# Side-chain changes in a minibinder for a DUF4176 protein

The starting design is a 76-residue minibinder that lays a helix, several strands and nearby loops against the loops and strands of its target, a DUF4176 domain-containing protein from Bacillota.

Starting design: QRNFEITEEAVAQFTDNGQRFLAGASPDIVISVAQLEDGSYEIEVIDLYGELLEEPRYARTLREAVRIARELKAAQ

Target: MSQDIHNTDSLLPVGSVVILKGLDQTIMIYGRMQRQLGKSILWDYVGCPYPQGFLSEDYNIFFNHNQVYQTLFKGYETETELELREKLVEKFKQ

Computed backbone of the complex, before any changes:
Amino acid sequence: MSQDIHNTDSLLPVGSVVILKGLDQTIMIYGRMQRQLGKSILWDYVGCPYPQGFLSEDYNIFFNHNQVYQTLFKGYETETELELREKLVEKFKQ
Amino acid sequence: QRNFEITEEAVAQFTDNGQRFLAGASPDIVISVAQLEDGSYEIEVIDLYGELLEEPRYARTLREAVRIARELKAAQ
Repeated sequence: MSQDIHNTDSLLPVGSVVILKGLDQTIMIYGRMQRQLGKSILWDYVGCPYPQGFLSEDYNIFFNHNQVYQTLFKGYETETELELREKLVEKFKQ
Repeated sequence: QRNFEITEEAVAQFTDNGQRFLAGASPDIVISVAQLEDGSYEIEVIDLYGELLEEPRYARTLREAVRIARELKAAQ
């Protein structure tokens, strides 16, 4: 978990749509606290192109919260999502 | 990002981490830049199904890869 995730509220919910610093492609977050296949680095997020959607794992974008320039849409938040978010933050806090 | 242009810094930000740089040319066309194991770059034009629309382009340097990516994006 990157140092930019300070608490549960810092981590964006899945379904969020963002603009990243330095990327000319809008991204939708569909995973959190993910590693690239064959790599040890833990990323805050994985996303796919928006509005295209998931193309294949080759076109996924892994990024940390500090790379987000703007959040265009904050994903759907429920009690269950917040409960999961809290568990993710706690699990990877170390 | 109003004046979002493909730059060496932007491409390297993703390719240095073993990821693809992506630039949306249109809702159904994406330009992809990846660094290969030999350090060279592969530049692709792909459709919304992830299929190649033309033969990949190759570059030895980041600068050349960016030039090609800009050219391909402008041609869409």

Binder F14, F21 and L22 cover a largely hydrophobic patch around target L23 and I61. Binder Q19 and G24 hydrogen-bond to the target's backbone, and binder K73 forms a salt bridge with target D24. All structures and binding effects described here come from computation, not measurement.

1. Binder L22, in the first strand, rests against target Q25, Y59 and I61. What does L22I do? The variant is predicted to bind worse than the start, which remains the running best. It cannot be placed reliably on the target, so its contacts are unknown. Isoleucine branches closer to the backbone than leucine and may fit this site less well.

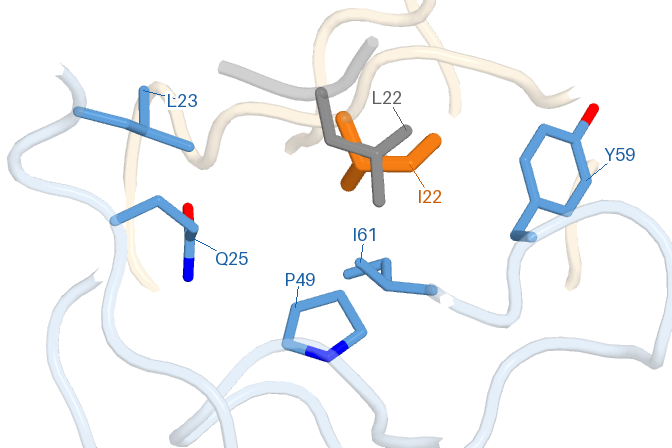
L22I near target Q25, Y59 and I61, with the old side chain gray, the new one orange and target residues blue. Throughout, dashed lines are the polar contacts of just the one model drawn; the text follows the consensus of the predictions, so the two can differ.

2. Binder Q19, in a loop, touches target Q36 and F62 and hydrogen-bonds to the F62 backbone. How does Q19F fare? It is predicted to diminish binding greatly. No dependable bound structure emerges, but phenylalanine's inability to make that hydrogen bond is a likely cause.

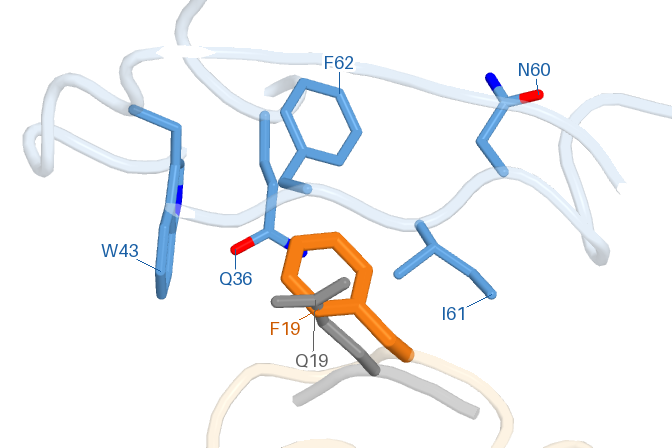
Q19F beside target Q36, W43 and F62.

3. In the second strand, binder V30 lies against target Q52. What follows from V30H? Predicted binding is worse. The bound arrangement is uncertain, though a polar ring may be a poor substitute for a compact aliphatic side chain here.

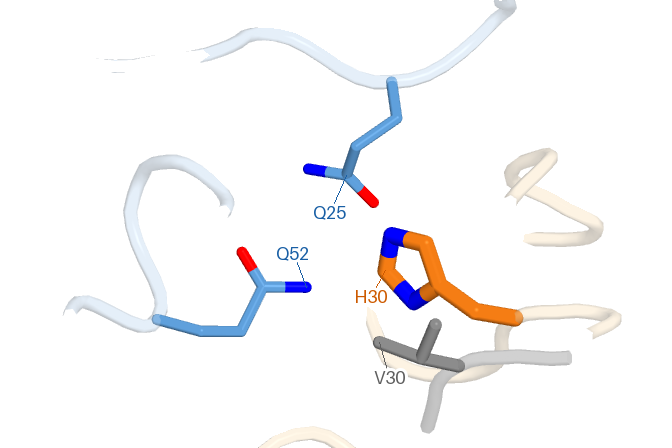
V30H with target Q25 and Q52.

4. Binder Q19 hydrogen-bonds to the backbone of target F62, and binder E44, in the third strand, to target Y59. What happens with Q19A/E44D? The pair is predicted to bind worse, and its position on the target is unresolved. Alanine removes the amide and aspartate shortens the acid's reach, so either bond could suffer, but neither change can be blamed alone.

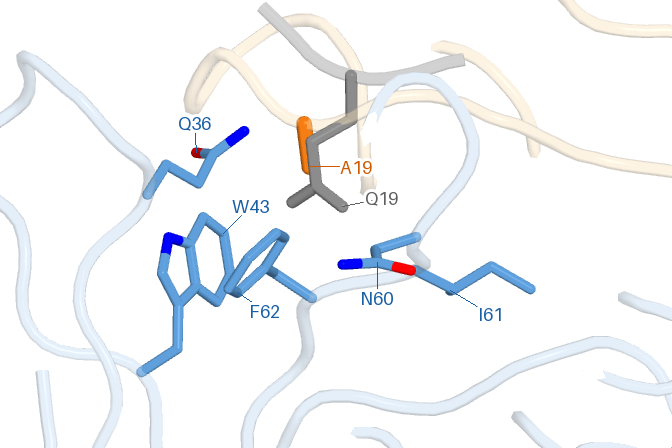
The Q19A change near target Q36, W43 and F62.

5. Binder G24, in the first strand, uses its backbone to hydrogen-bond with target Q25 and the backbone of target D24. How does G24N compare? It is predicted to diminish binding. N24 keeps the backbone pairing and also bonds to Q25, so the contacts do not explain the loss. Perhaps this close approach is easier without a side chain.

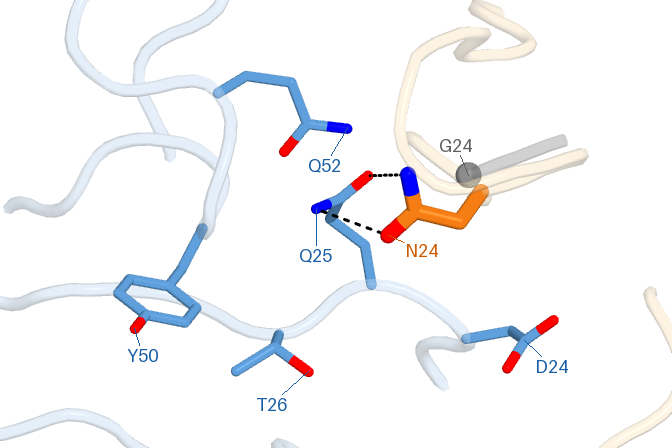
G24N among target D24, Q25 and T26.

6. In the first helix, binder Q13 grazes target K21 and Q67, while binder F14 sits on target L23 and I61. What comes of Q13A/F14Y? Predicted binding is about the same, and the pair is not kept. A13 has no lasting contact. Y14 retains the ring's packing and adds a hydrogen bond to the backbone of target K21, but binder N17 loses its backbone bond to target Q36. Gains and losses may cancel.

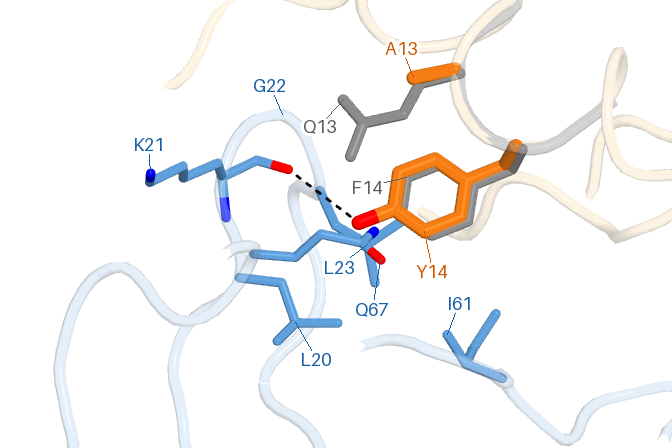
Q13A/F14Y near target K21, L23, I61 and Q67.

7. Binder F4, in the N-terminal loop, leans on target L23 and D24. What is the effect of F4L? The variant is predicted to bind about as well as the start, which stays the running best. L4 leaves L23 but still touches D24 and bonds to it through its own backbone, while the bond from binder N17 to target Q36 is lost. The aromatic ring seems dispensable.

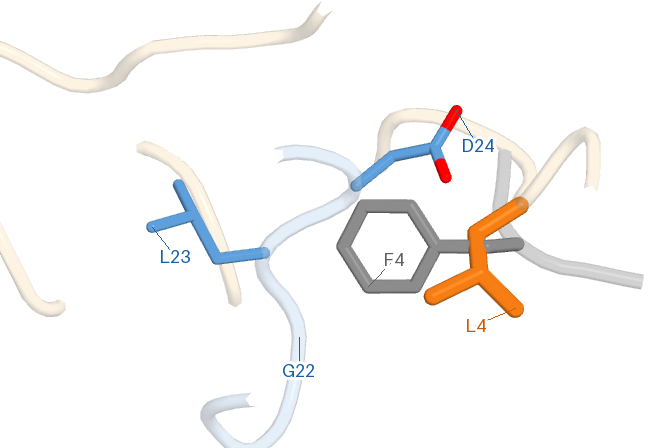
F4L beside target G22, L23 and D24.

8. Binder L22 nestles among target Q25, Y59 and I61. How does the site respond to L22Y? Binding is predicted to be far worse, with no trustworthy placement of the binder. Tyrosine is probably too bulky, and together with L22I this suggests a site sensitive to both size and shape.

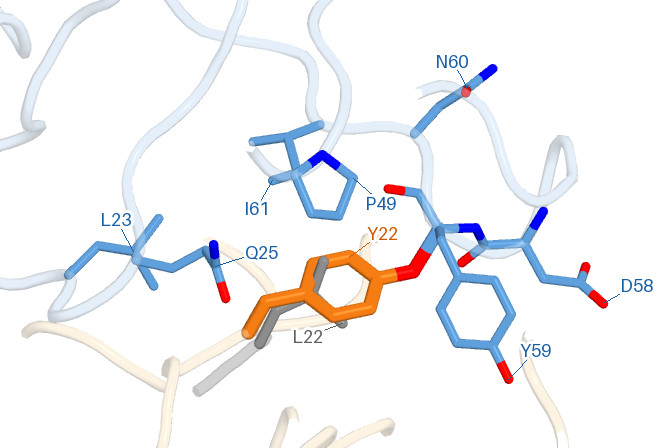
L22Y among target Q25, P49, Y59 and I61.

9. Binder E51, in a loop, has no persistent contact with the target. What does the charge reversal E51R bring? It leaves predicted binding essentially unchanged and is not carried forward. R51 does not engage the target either, which likely explains why its charge matters little.

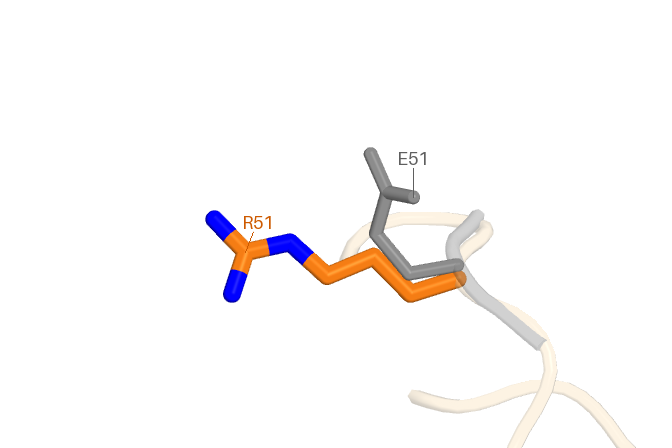
E51R, with no target residue close enough to be drawn.

10. Binder L48, also in a loop, only brushes target L55. What does L48A do? It is predicted to boost binding, and the variant becomes the running best. A48 lightly touches target Q52 and L55, while binder V30 eases away from Q52. These contacts offer no clear explanation, though shedding a little-used bulky side chain may help the loop settle.

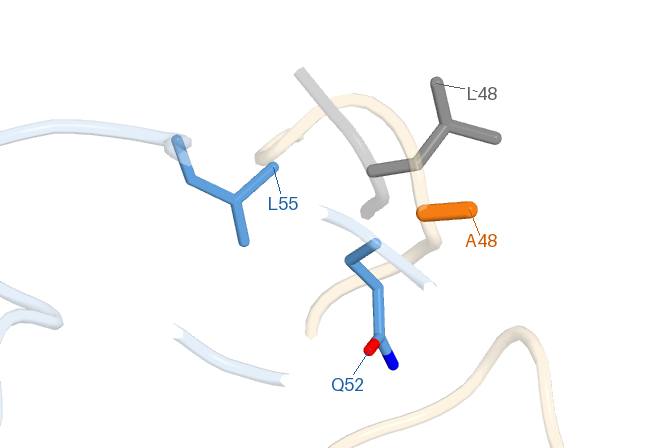
L48A near target Q52 and L55.

11. With A48 in place, binder V30 just skims target Q25 and Q52. How does V30I fare? The variant is predicted to bind better, making V30I/L48A the running best. I30 packs against target Q25, P49 and Q52, and binder L22 gains a hydrogen bond with target D24, backbone to backbone. The extra carbon probably fills space that valine leaves open.

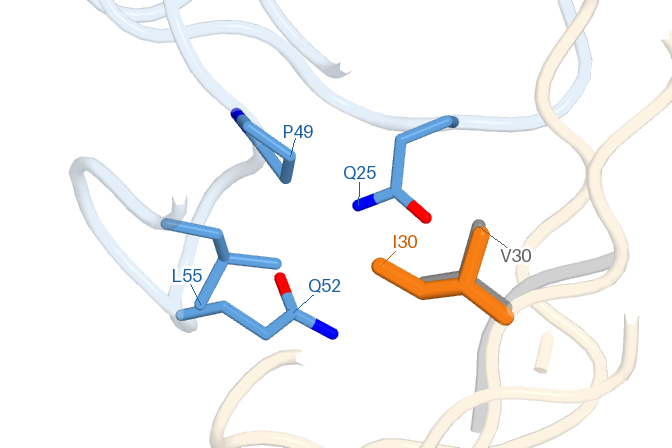
V30I with target Q25, P49 and Q52.

12. Binder R2, in the N-terminal loop, makes glancing contact with target I19, L23 and Y69. What follows from R2H? Predicted binding holds about level, so the running best stands. H2 rests on target I19. Binder F4 trades target L23 for I19, Y69 and a backbone bond to D24, while binder L22 loses its backbone bond. The loop appears to exchange contacts of similar worth.

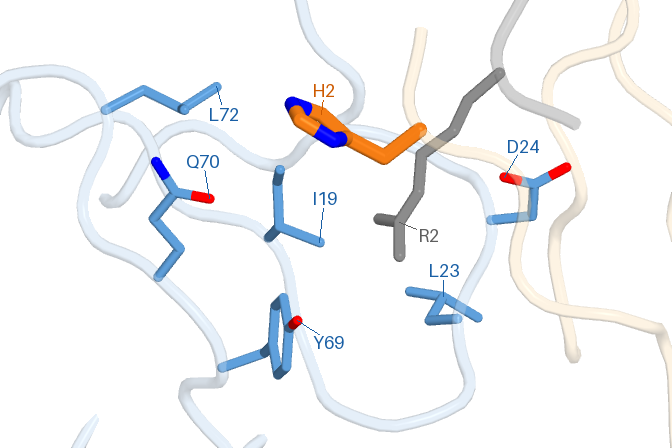
R2H near target I19, L23, D24 and Y69.

13. Binder I30 sits against target Q25, P49 and Q52. What happens with I30L? This change is predicted to diminish binding, and isoleucine stays. L30 reaches the same residues, but binder F4 parts from target L23 and binder L22 loses its backbone bond to target D24. Isoleucine's branching, which suits strands, may hold the interface in better alignment.

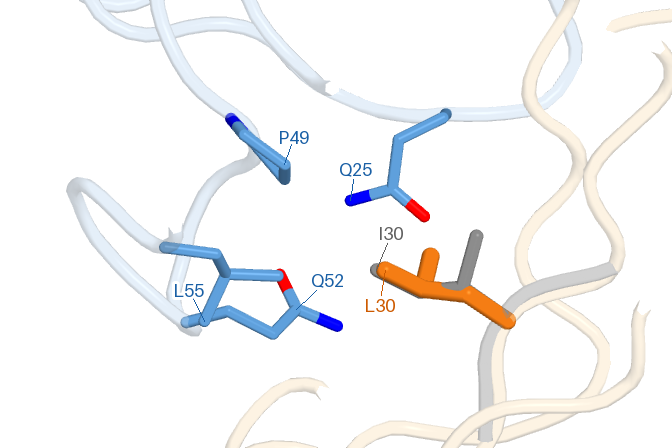
I30L beside target Q25, P49 and Q52.

14. Binder R2 grazes target I19, L23 and Y69, and binder S32, in the second strand, scarcely reaches target Y59. How does R2H/S32A compare? It is predicted to bind better, and both changes join the running best. A32 packs against Y59, whereas H2 only brushes target D24. Binder R20 gains a salt bridge with target D58, binder F4 shifts its packing from target L23 and D24 to K21 and Y69, and binder L22 loses its backbone bond. Since R2H alone makes little difference, a nonpolar methyl against the tyrosine ring is the likelier cause, although the changes may cooperate.

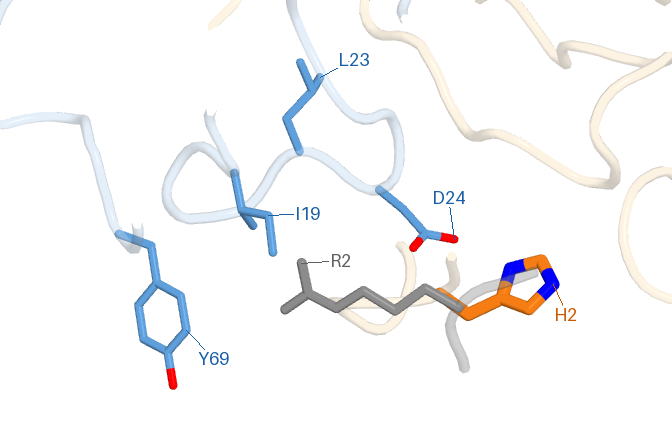
The R2H change with target I19, L23, D24 and Y69.

15. Binder Q19 still touches target Q36 and F62 and bonds to the F62 backbone. What does Q19F do in this running best? Predicted binding falls sharply, so glutamine is retained. F19 contacts target Q36, W43 and F62, and binder F14 reaches target L20, but the hydrogen bond is gone. Added packing apparently cannot make up for depriving a backbone group of its polar partner.

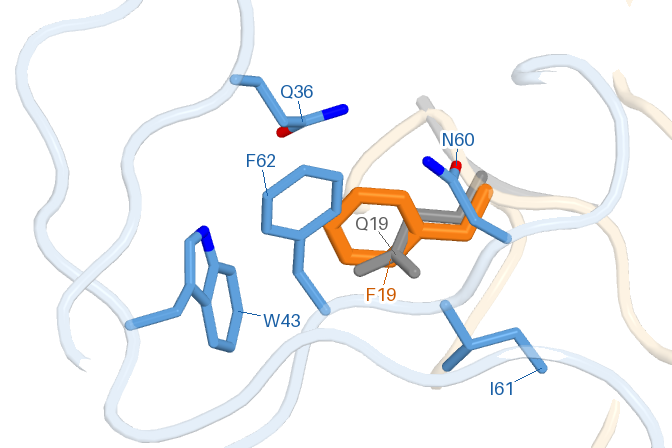
Q19F among target Q36, W43 and F62.

16. Binder A32 lies against target Y59. What comes of A32V? The variant is predicted to bind about equally well, and alanine remains. V32 meets the same tyrosine, suggesting that a methyl group already supplies the useful contact.

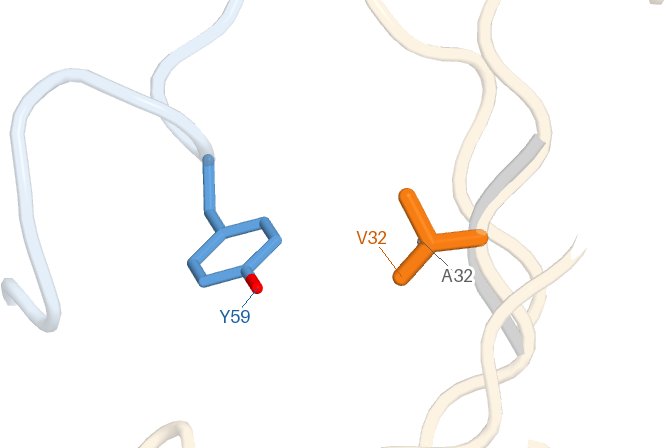
A32V beside target Y59.

The best design overall carries R2H/V30I/S32A/L48A. It is predicted to bind far better than the start, and its interface is modelled with confidence.

Final design: QHNFEITEEAVAQFTDNGQRFLAGASPDIIIAVAQLEDGSYEIEVIDAYGELLEEPRYARTLREAVRIARELKAAQ

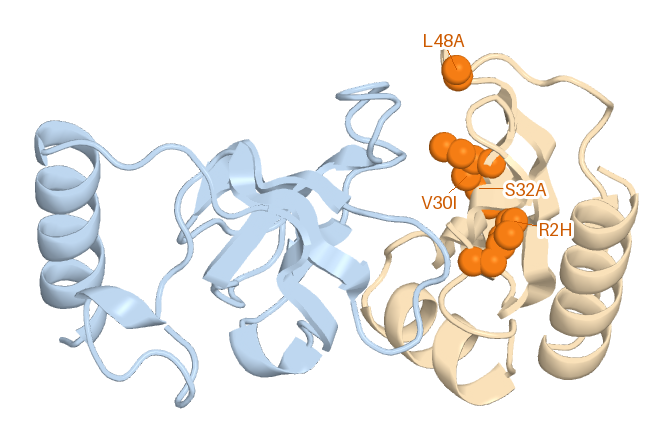
The final complex, with the target pale blue, the binder pale orange and side chains that differ from the start as orange spheres.

For this target, the predictions favor closely fitted nonpolar side chains on the binder's strands: leucine at 22 against target Q25 and I61, isoleucine at 30 against target Q25, P49 and Q52, and alanine or valine at 32 against target Y59. An aromatic ring at binder 14 covers target L23 and I61, and alanine is preferred to leucine at binder 48.

Around that packing, the favored design keeps its polar links. Binder Q19 bonds to the backbone of target F62, binder G24 pairs with target D24, and binder E44 bonds to target Y59, while binder R20 and K73 form salt bridges with target D58 and D24, respectively. Binder positions 2, 4 and 51 tolerate the changes tried. The predictions argue against trading the binder's amide at 19 for a hydrophobic ring, enlarging or reshaping its leucine at 22, replacing its glycine at 24 with asparagine, and putting histidine or leucine at 30.